# Shaping a minibinder against a Marinobacter nitroreductase family protein

A glutamine stands on a helix of the target, a nitroreductase family protein from Marinobacter, where a phenylalanine, an arginine and an isoleucine of an 88-residue minibinder gather around it. Nearby, a binder strand pairs with a target strand, and binder loops reach toward the edges of the site.

The target sequence: MGDQPWLKEAAIVIGVSAKLGEAVRHFESQPPQGERGSRYVYMETGALAQNVHLQSTALGVGCVLVAGFDDAKVKEALRLPSTMEPTALLCIGQRRDI

The starting binder: MKIEDMTLKQLKEFAIRIAENHLRAIAGDEDDPLKEKIELEPYPDDEDDEDDDSFAYVLTVEVTNSKGRSITFQIFIKRKGVKNLLLN

A model of the two together, with the target as the first chain:
């Protein structure tokens, strides 16, 4: 993960995580083989992120979705249990000029 | 609003609204009663992080629907984001 500017500048970070391995195993016999569970996890993450973005806009604060991170470093920083994988960060801070 | 003016009550309402919208979208039942659990904790101390970019608090949000489906996420608050959080 390169350092994302919004991660350093944000006042609030929302960490989205999931039991990704469990989801993959749960759906492993269903098409697309090995990929169904992760598809659902990331689609649900995207839906959550959009809700965060919409509510942030309503409050007039800035919100940036960050997914280009080093998973191991994020797990450590967020103190995630070994069964949880980070799926997104939502970095919230002051919105520029409106 | 300015982020520095956000109160703990507003942050909790923000978190609950996110979770409710998510669970109702995936459950398809707008009238499903939801159980909400929200805990504010100090961020675990690393002893050498006292600057404005360090995390000061973690808000853990768990919302569960009547069928046992839940969403859990954490809101990490940096020291620079907390100035008004504890005023009331």
């Amino acid at each position: 993960m390169g350092d994302q500017p919004w991660l350093k500048e944000a006042a609030i970070v929302i960490g989205v995580s999931a039991k990704l391995g469990e989801a993959v195993r749960h759906f492993e016999s269903q098409p697309p083989q090995g990929e169904r569970g992760s598809r659902y996890v990331y689609m649900e993450t995207g839906a959550l992120a959009q809700n965060v973005h919409l509510q942030s806009t309503a409050l007039g604060v800035g919100c940036v979705l960050v997914a280009g991170f080093d998973d191991a470093k994020v797990k450590e920083a967020l103190r995630l249990p070994s069964t949880m994988e980070p799926t997104a960060l939502l970095c919230i801070g002051q919105r520029r000029d409106i | 609003m300015k982020i520095e003016d956000m109160t703990l009550k507003q942050l909790k309402e923000f978190a609950i609204r996110i979770a409710e919208n998510h669970l109702r979208a995936i459950a398809g039942d707008e009238d499903d009663p939801l159980k909400e659990k929200i805990e504010l904790e100090p961020y675990p101390d690393d002893e050498d992080d006292e600057d404005d970019d360090s995390f000061a608090y973690v808000l853990t949000v768990e919302v569960t629907n009547s069928k046992g489906r839940s969403i859990t996420f954490q809101i990490f608050i940096k020291r620079k984001g907390v100035k008004n959080l504890l005023l009331n």

All structures here are computed, and each verdict on binding is a prediction drawn from scoring a modelled interface, with nothing measured. Each variant is built on the best design so far, the incumbent, and compared with it. Target residues are labelled as such; all others belong to the binder.

## The loops and the first helix

What happens with glutamine in place of Tyr43, glycine in place of Phe55 and tyrosine in place of Lys80? The combination is predicted to be severely damaging. In the starting design, Tyr43 hydrogen-bonds to the backbone of target Ala77 and rests on target Arg79, Phe55 covers target Val13, and Lys80 bonds to the backbone of target Lys8. The variant cannot be placed reliably on the target, so its contacts are unknown and no single mutation can be blamed.

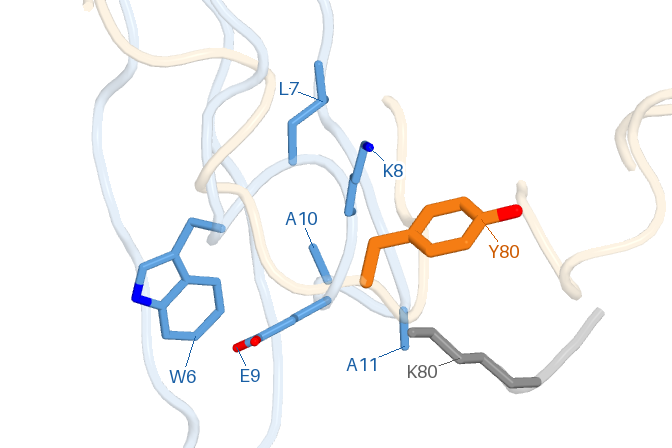
Tyrosine (orange) in place of Lys80 (gray), with the variant overlaid on the earlier pose and target residues Trp6 through Ala11 in blue. In every panel, a dashed line is a polar contact in that particular model; the text goes by what most predictions agree on, which may be fewer bonds.

How does the first helix take glutamine in place of Glu13 and threonine in place of Phe14? This variant is inferior by the score. Position 13 has no lasting target contact in either form. The Phe14 ring lies against target Gln55, Leu59 and Ile92, whereas threonine reaches only the glutamine. A small polar side chain probably leaves that hydrophobic patch uncovered, and new contacts from His22 do not make up the difference.

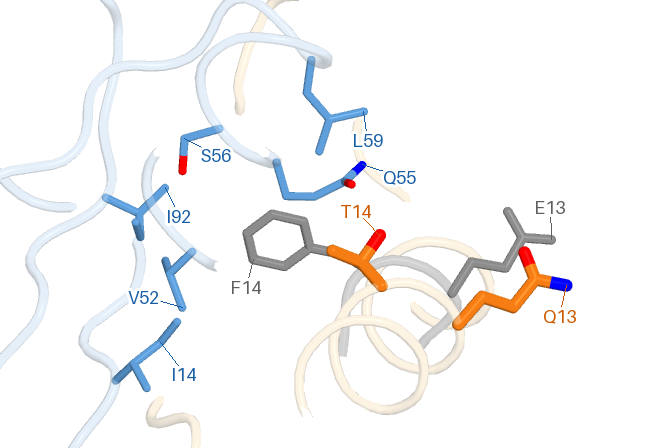
Threonine in place of Phe14 and glutamine in place of Glu13, shown with target Gln55, Leu59 and Ile92.

What about phenylalanine in place of Leu11 and histidine in place of Arg69? The result is far inferior by the score. On the first helix, Phe11 settles against target Ile12, which leucine only grazed. On the third strand, however, Arg69 had a salt bridge with target Glu44, and the shorter, mostly neutral histidine holds no steady contact. The lost charge pair is a plausible cause, though the bulkier Phe11 may contribute.

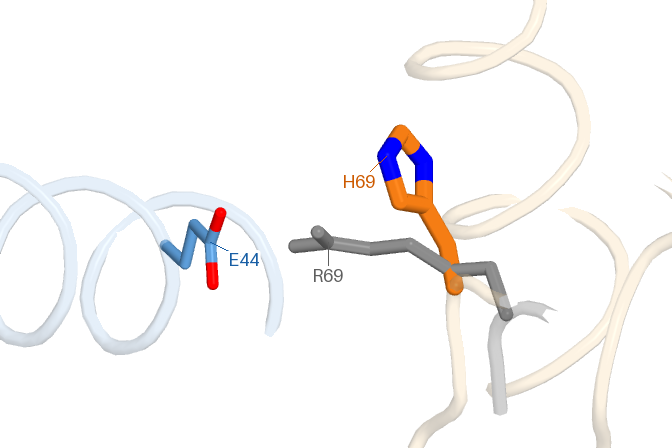
Histidine in place of Arg69, shown with target Glu44.

What follows from threonine in place of Lys2, tyrosine in place of Phe14 and threonine in place of Asn21? Together they are predicted to be damaging. Tyr14 gains a hydrogen bond to target Ser56 but leaves target Ile92, and Thr21 meets target Asn51 more fully. Thr2 only brushes target Gln94, while its neighbors Met1 and Ile3 lose their backbone hydrogen bonds to target Leu59 and Gln94. The new contacts may not repay a looser N-terminus.

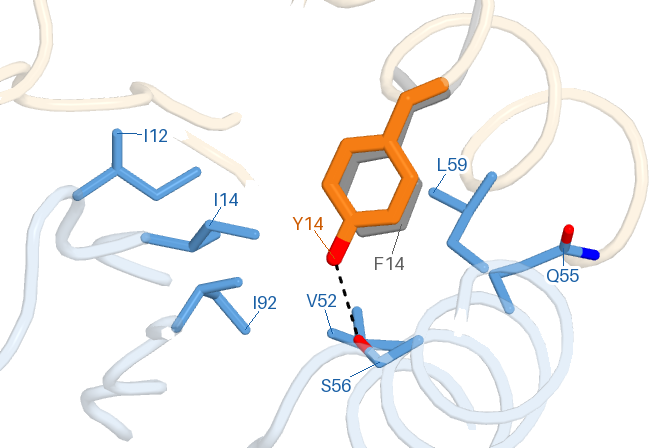
Tyrosine in place of Phe14, among target Gln55, Ser56, Leu59 and Ile92.

## The third strand and the N-terminal region

How does the design fare with leucine in place of Phe55 and arginine in place of Lys78? By the score, it is greatly inferior. Arg78, on the third strand, preserves lysine's hydrogen bonds to the backbone of target Leu7, Lys8, Ala10 and Ala11, but no longer nestles against the two alanines. In the loop, Leu55 loses touch with target Val13. Both mutations keep the general chemistry while giving up packing, which suggests that shape matters.

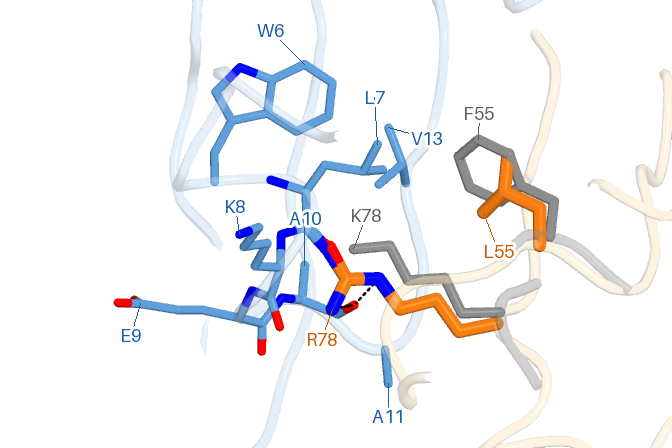
Arginine in place of Lys78 and leucine in place of Phe55, with target Trp6 through Ala11 and Val13.

Does it matter if there is leucine in place of Lys2 and tyrosine in place of Glu13? The pair is predicted to be damaging. Direct contacts do not explain this: Leu2 still leans on target Gln94, and position 13 remains out of contact. Met1 and Ile3 again lose their backbone hydrogen bonds, so the cost may be indirect.

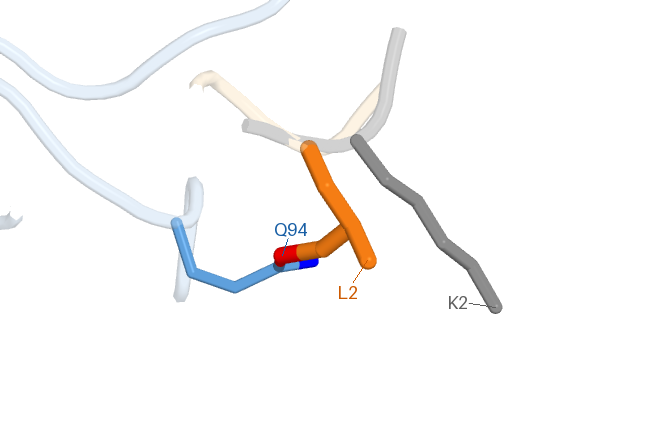
Leucine in place of Lys2, beside target Gln94.

And with arginine in place of Lys2 and asparagine in place of Arg17? The score rates this variant inferior. Arg2 retains the contact with target Gln94. Arg17 both lay against target Gln55 and hydrogen-bonded to it, but asparagine hardly reaches it. Position 17 may need a long side chain to span the gap between the helices.

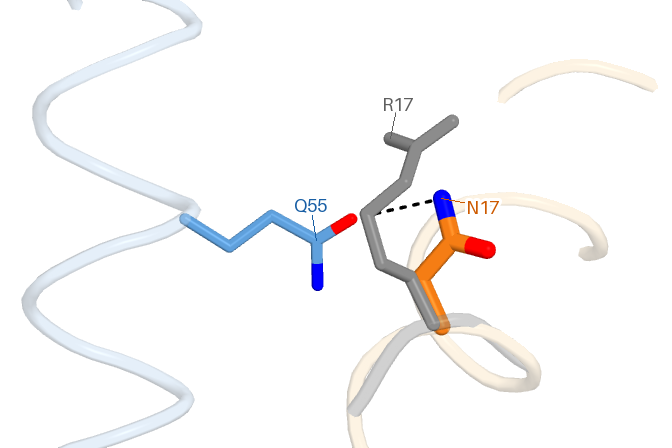
Asparagine in place of Arg17, shown with target Gln55.

What comes of lysine in place of Arg17, methionine in place of Ile18 and arginine in place of Phe76? Heavy damage is predicted. Lys17 only skims target Gln55, and Met18 gives up target Leu48. Phe76 had paired its backbone with target Val13 and set its ring against target Leu78; arginine does neither, and the binder shifts on the target. A charge probably suits this hydrophobic stretch poorly, although the helix mutations could share responsibility.

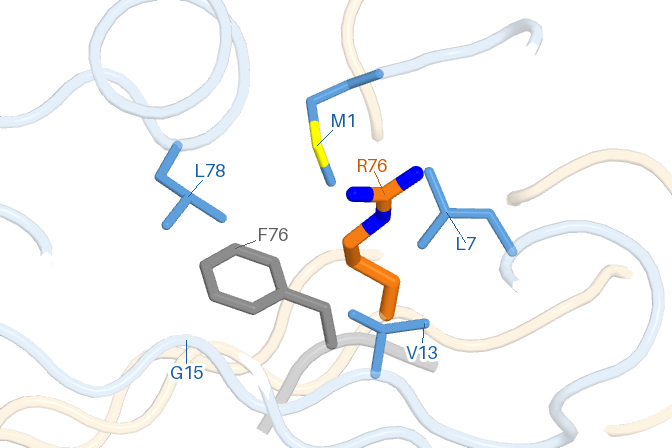
Arginine in place of Phe76, with target Met1, Leu7, Val13, Gly15 and Leu78.

How do valine in place of Ile18, tyrosine in place of Phe76 and proline in place of Lys78 work together? They yield a variant far inferior by the score. Val18 trades target Leu48 for target Asn51. Tyr76 keeps the strand pairing and adds hydrogen bonds to the backbone of target Ala77 and Leu78. Proline, with neither an amine side chain nor a backbone NH, loses the hydrogen bonds of Lys78. The N-terminal backbone bonds also disappear, and Phe14 leaves target Ile92, so the cause cannot be singled out.

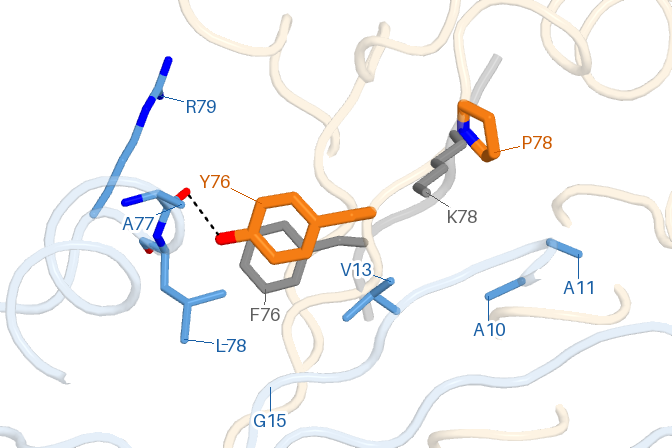
Tyrosine in place of Phe76 and proline in place of Lys78, with target Ala10, Ala11, Val13, Ala77 and Leu78.

## Around target Arg79

What is the effect of asparagine in place of Phe14 and glutamate in place of Asp46? It is predicted to be strongly damaging, and the starting design remains the incumbent. Asn14 makes only glancing contact with target Gln55 and Leu59. Loop residue Glu46 keeps aspartate's charge but loses its salt bridge to target Arg79. As with threonine at position 14, removing the ring probably sacrifices useful hydrophobic burial.

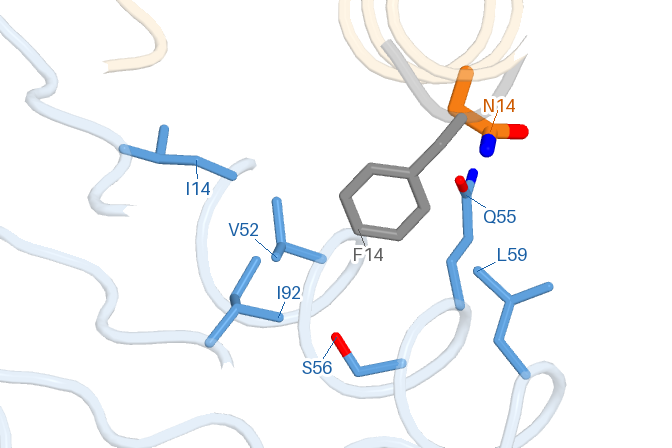
Asparagine in place of Phe14, shown with target Gln55, Leu59 and Ile92.

What if the binder has phenylalanine in place of Tyr43 and valine in place of Ile71? This pair is predicted to be advantageous, and the variant becomes the incumbent. Without its hydroxyl, residue 43 loses the bond to target Ala77 but lies against target Leu78 as well as Arg79. Phe55 also reaches that leucine, while Val71 on the third strand still touches target Leu48. Better hydrophobic cover around target Leu78 is a reasonable explanation, though neither mutation is tested alone.

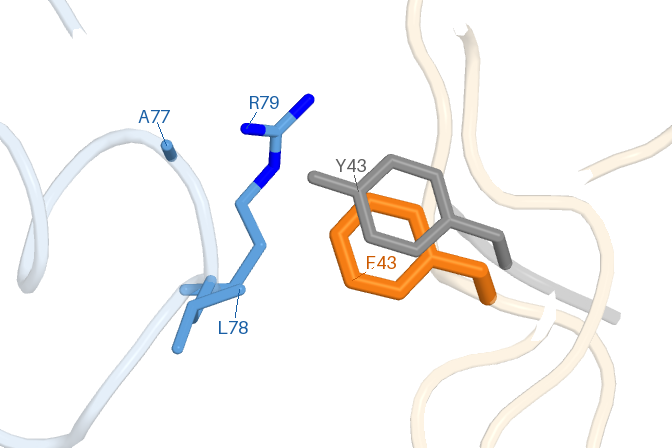
Phenylalanine in place of Tyr43, beside target Ala77, Leu78 and Arg79.

## Along the target strand

Where do asparagine in place of Asp53 and leucine in place of Gly81 lead? The variant is superior by the score, and both mutations carry forward. Loop position 53 only grazes target Lys8 before and after. On the second helix, leucine supplies a side chain that fits against target Ala11, which glycine scarcely met. Ile75 and Ile77 pick up target Ile12 as Ile3 releases it. The gain may come from fuller nonpolar packing along this strand.

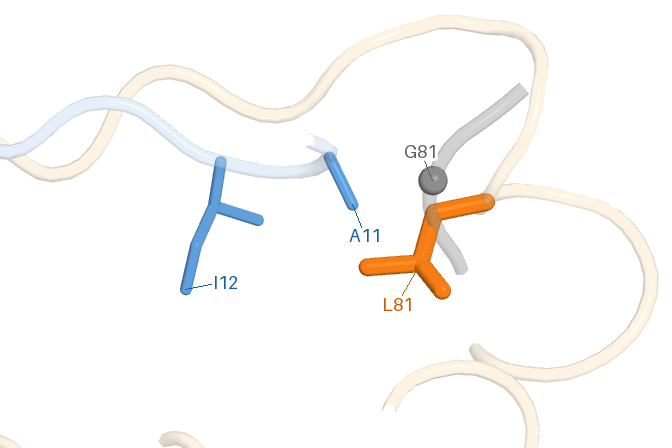
Leucine in place of Gly81, beside target Ala11 and Ile12.

How does this incumbent respond to threonine in place of His22 and proline in place of Lys78? The mutations are predicted to be tolerated, scoring about the same, and are not kept. Thr22 exchanges a hydrogen bond to target Glu44 for one to target Asn51. Pro78 loses lysine's hydrogen bonds but sits against target Ala11 and Ile12. Those bonds seem dispensable in this setting, or else a gain from threonine masks their loss.

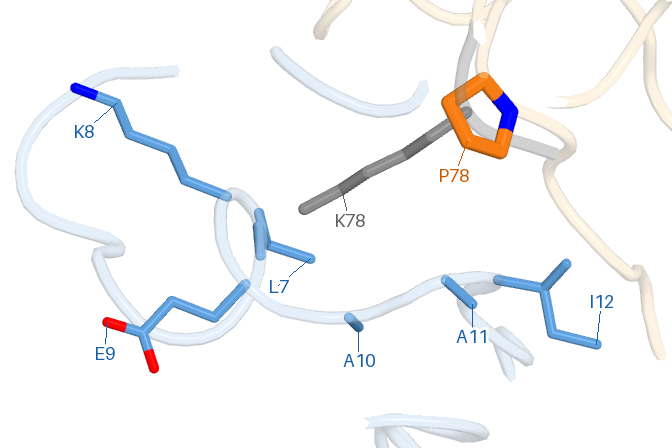
Proline in place of Lys78, with target Leu7 through Ile12.

What changes with alanine in place of Ser54 and tyrosine in place of Phe76? The score is essentially level, so the incumbent stays. Loop position 54 has no stable target contact either way, and Tyr76 reproduces phenylalanine's contacts with target Val13 and Leu78. Either aromatic ring appears to fit.

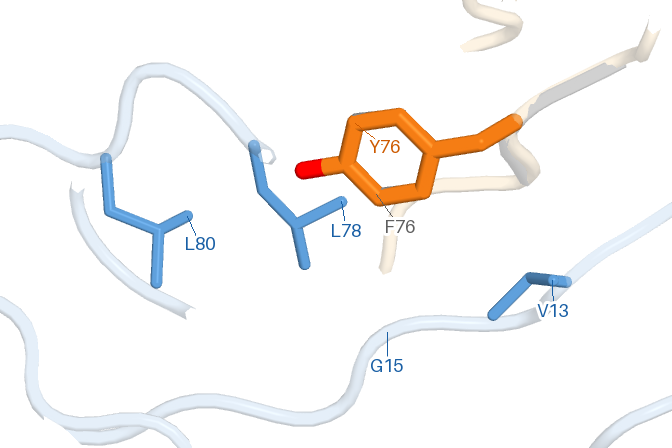
Tyrosine in place of Phe76, among target Val13, Gly15, Leu78 and Leu80.

And what of phenylalanine in place of Lys2 and tyrosine in place of Phe55? This pair is predicted to be tolerated, without displacing the incumbent. Phe2 makes fuller contact with target Gln94. Tyr55 keeps target Val13 and Leu78 while losing target Met1. Retaining a ring probably preserves the packing that leucine lost here.

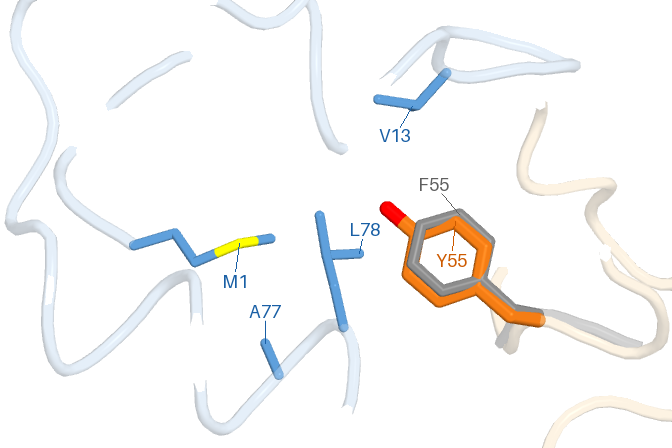
Tyrosine in place of Phe55, with target Met1, Val13, Ala77 and Leu78.

## Around target Asn51

What results from aspartate in place of Asn21, threonine in place of His22 and aspartate in place of Gln74? The set is predicted to be advantageous and gives a new incumbent. Asp21 only brushes target Asn51 and Gln55, and Asp74 keeps the backbone pairing with target Gly15. Thr22 stays against target Ala47 and Leu48 and again bonds to target Asn51, while Ile26 meets target Glu44. Leu81 gains target Ile12, and Val71 loses target Leu48. Threonine may fit this helix face better, but the added negative charges could also matter.

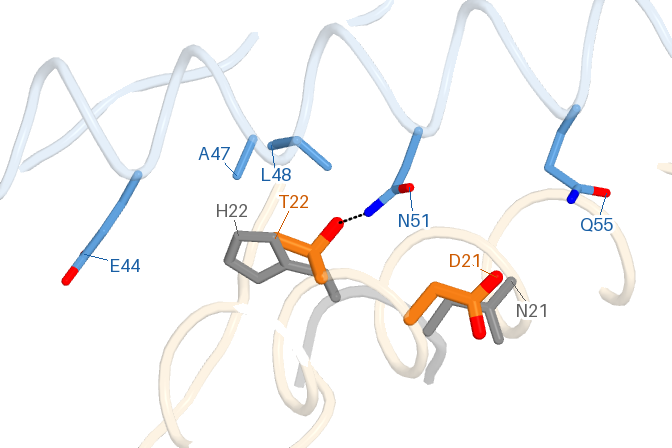
Threonine in place of His22 and aspartate in place of Asn21, with target Glu44, Ala47, Leu48, Asn51 and Gln55.

## The whole interface

This last variant is the best overall, far superior to the start by the score and with a confidently modelled interface. It carries Asp21, Thr22, Phe43, Asn53, Val71, Asp74 and Leu81.

Its sequence: MKIEDMTLKQLKEFAIRIAEDTLRAIAGDEDDPLKEKIELEPFPDDEDDEDDNSFAYVLTVEVTNSKGRSVTFDIFIKRKLVKNLLLN

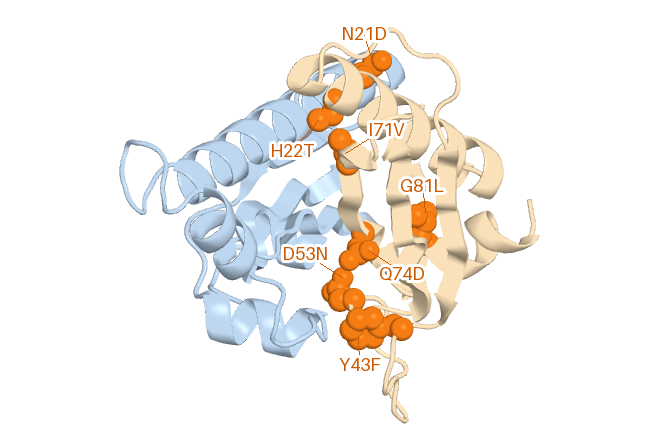
The final complex, with the target pale blue, the binder pale orange and side chains that differ from the start as orange spheres.

The predictions favor a binder strand that pairs through positions 74, 76 and 78 with target Gly15, Val13 and Ala11, surrounded by hydrophobic side chains. Aromatic rings at 43, 55 and 76 gather around target Leu78, while Phe73, Ile75 and Leu81 cover target Ile14, Ile12 and Ala11 between them. Against the target helix, the favored design offers phenylalanine at 14, a long arginine at 17, isoleucine at 18 and a small hydrogen-bonding threonine at 22, with Arg69 pairing with target Glu44.

The predictions disfavor variants with small polar residues at 14, a charge at 76, no ring at 55, a broken Arg69 salt bridge or lost backbone bonds at the N-terminus. Tyrosine at 55 or 76 can be tolerated, and proline at 78 appears in both a damaging and a tolerated combination. Because the mutations always come in groups, each of these preferences is an inference about predicted binding.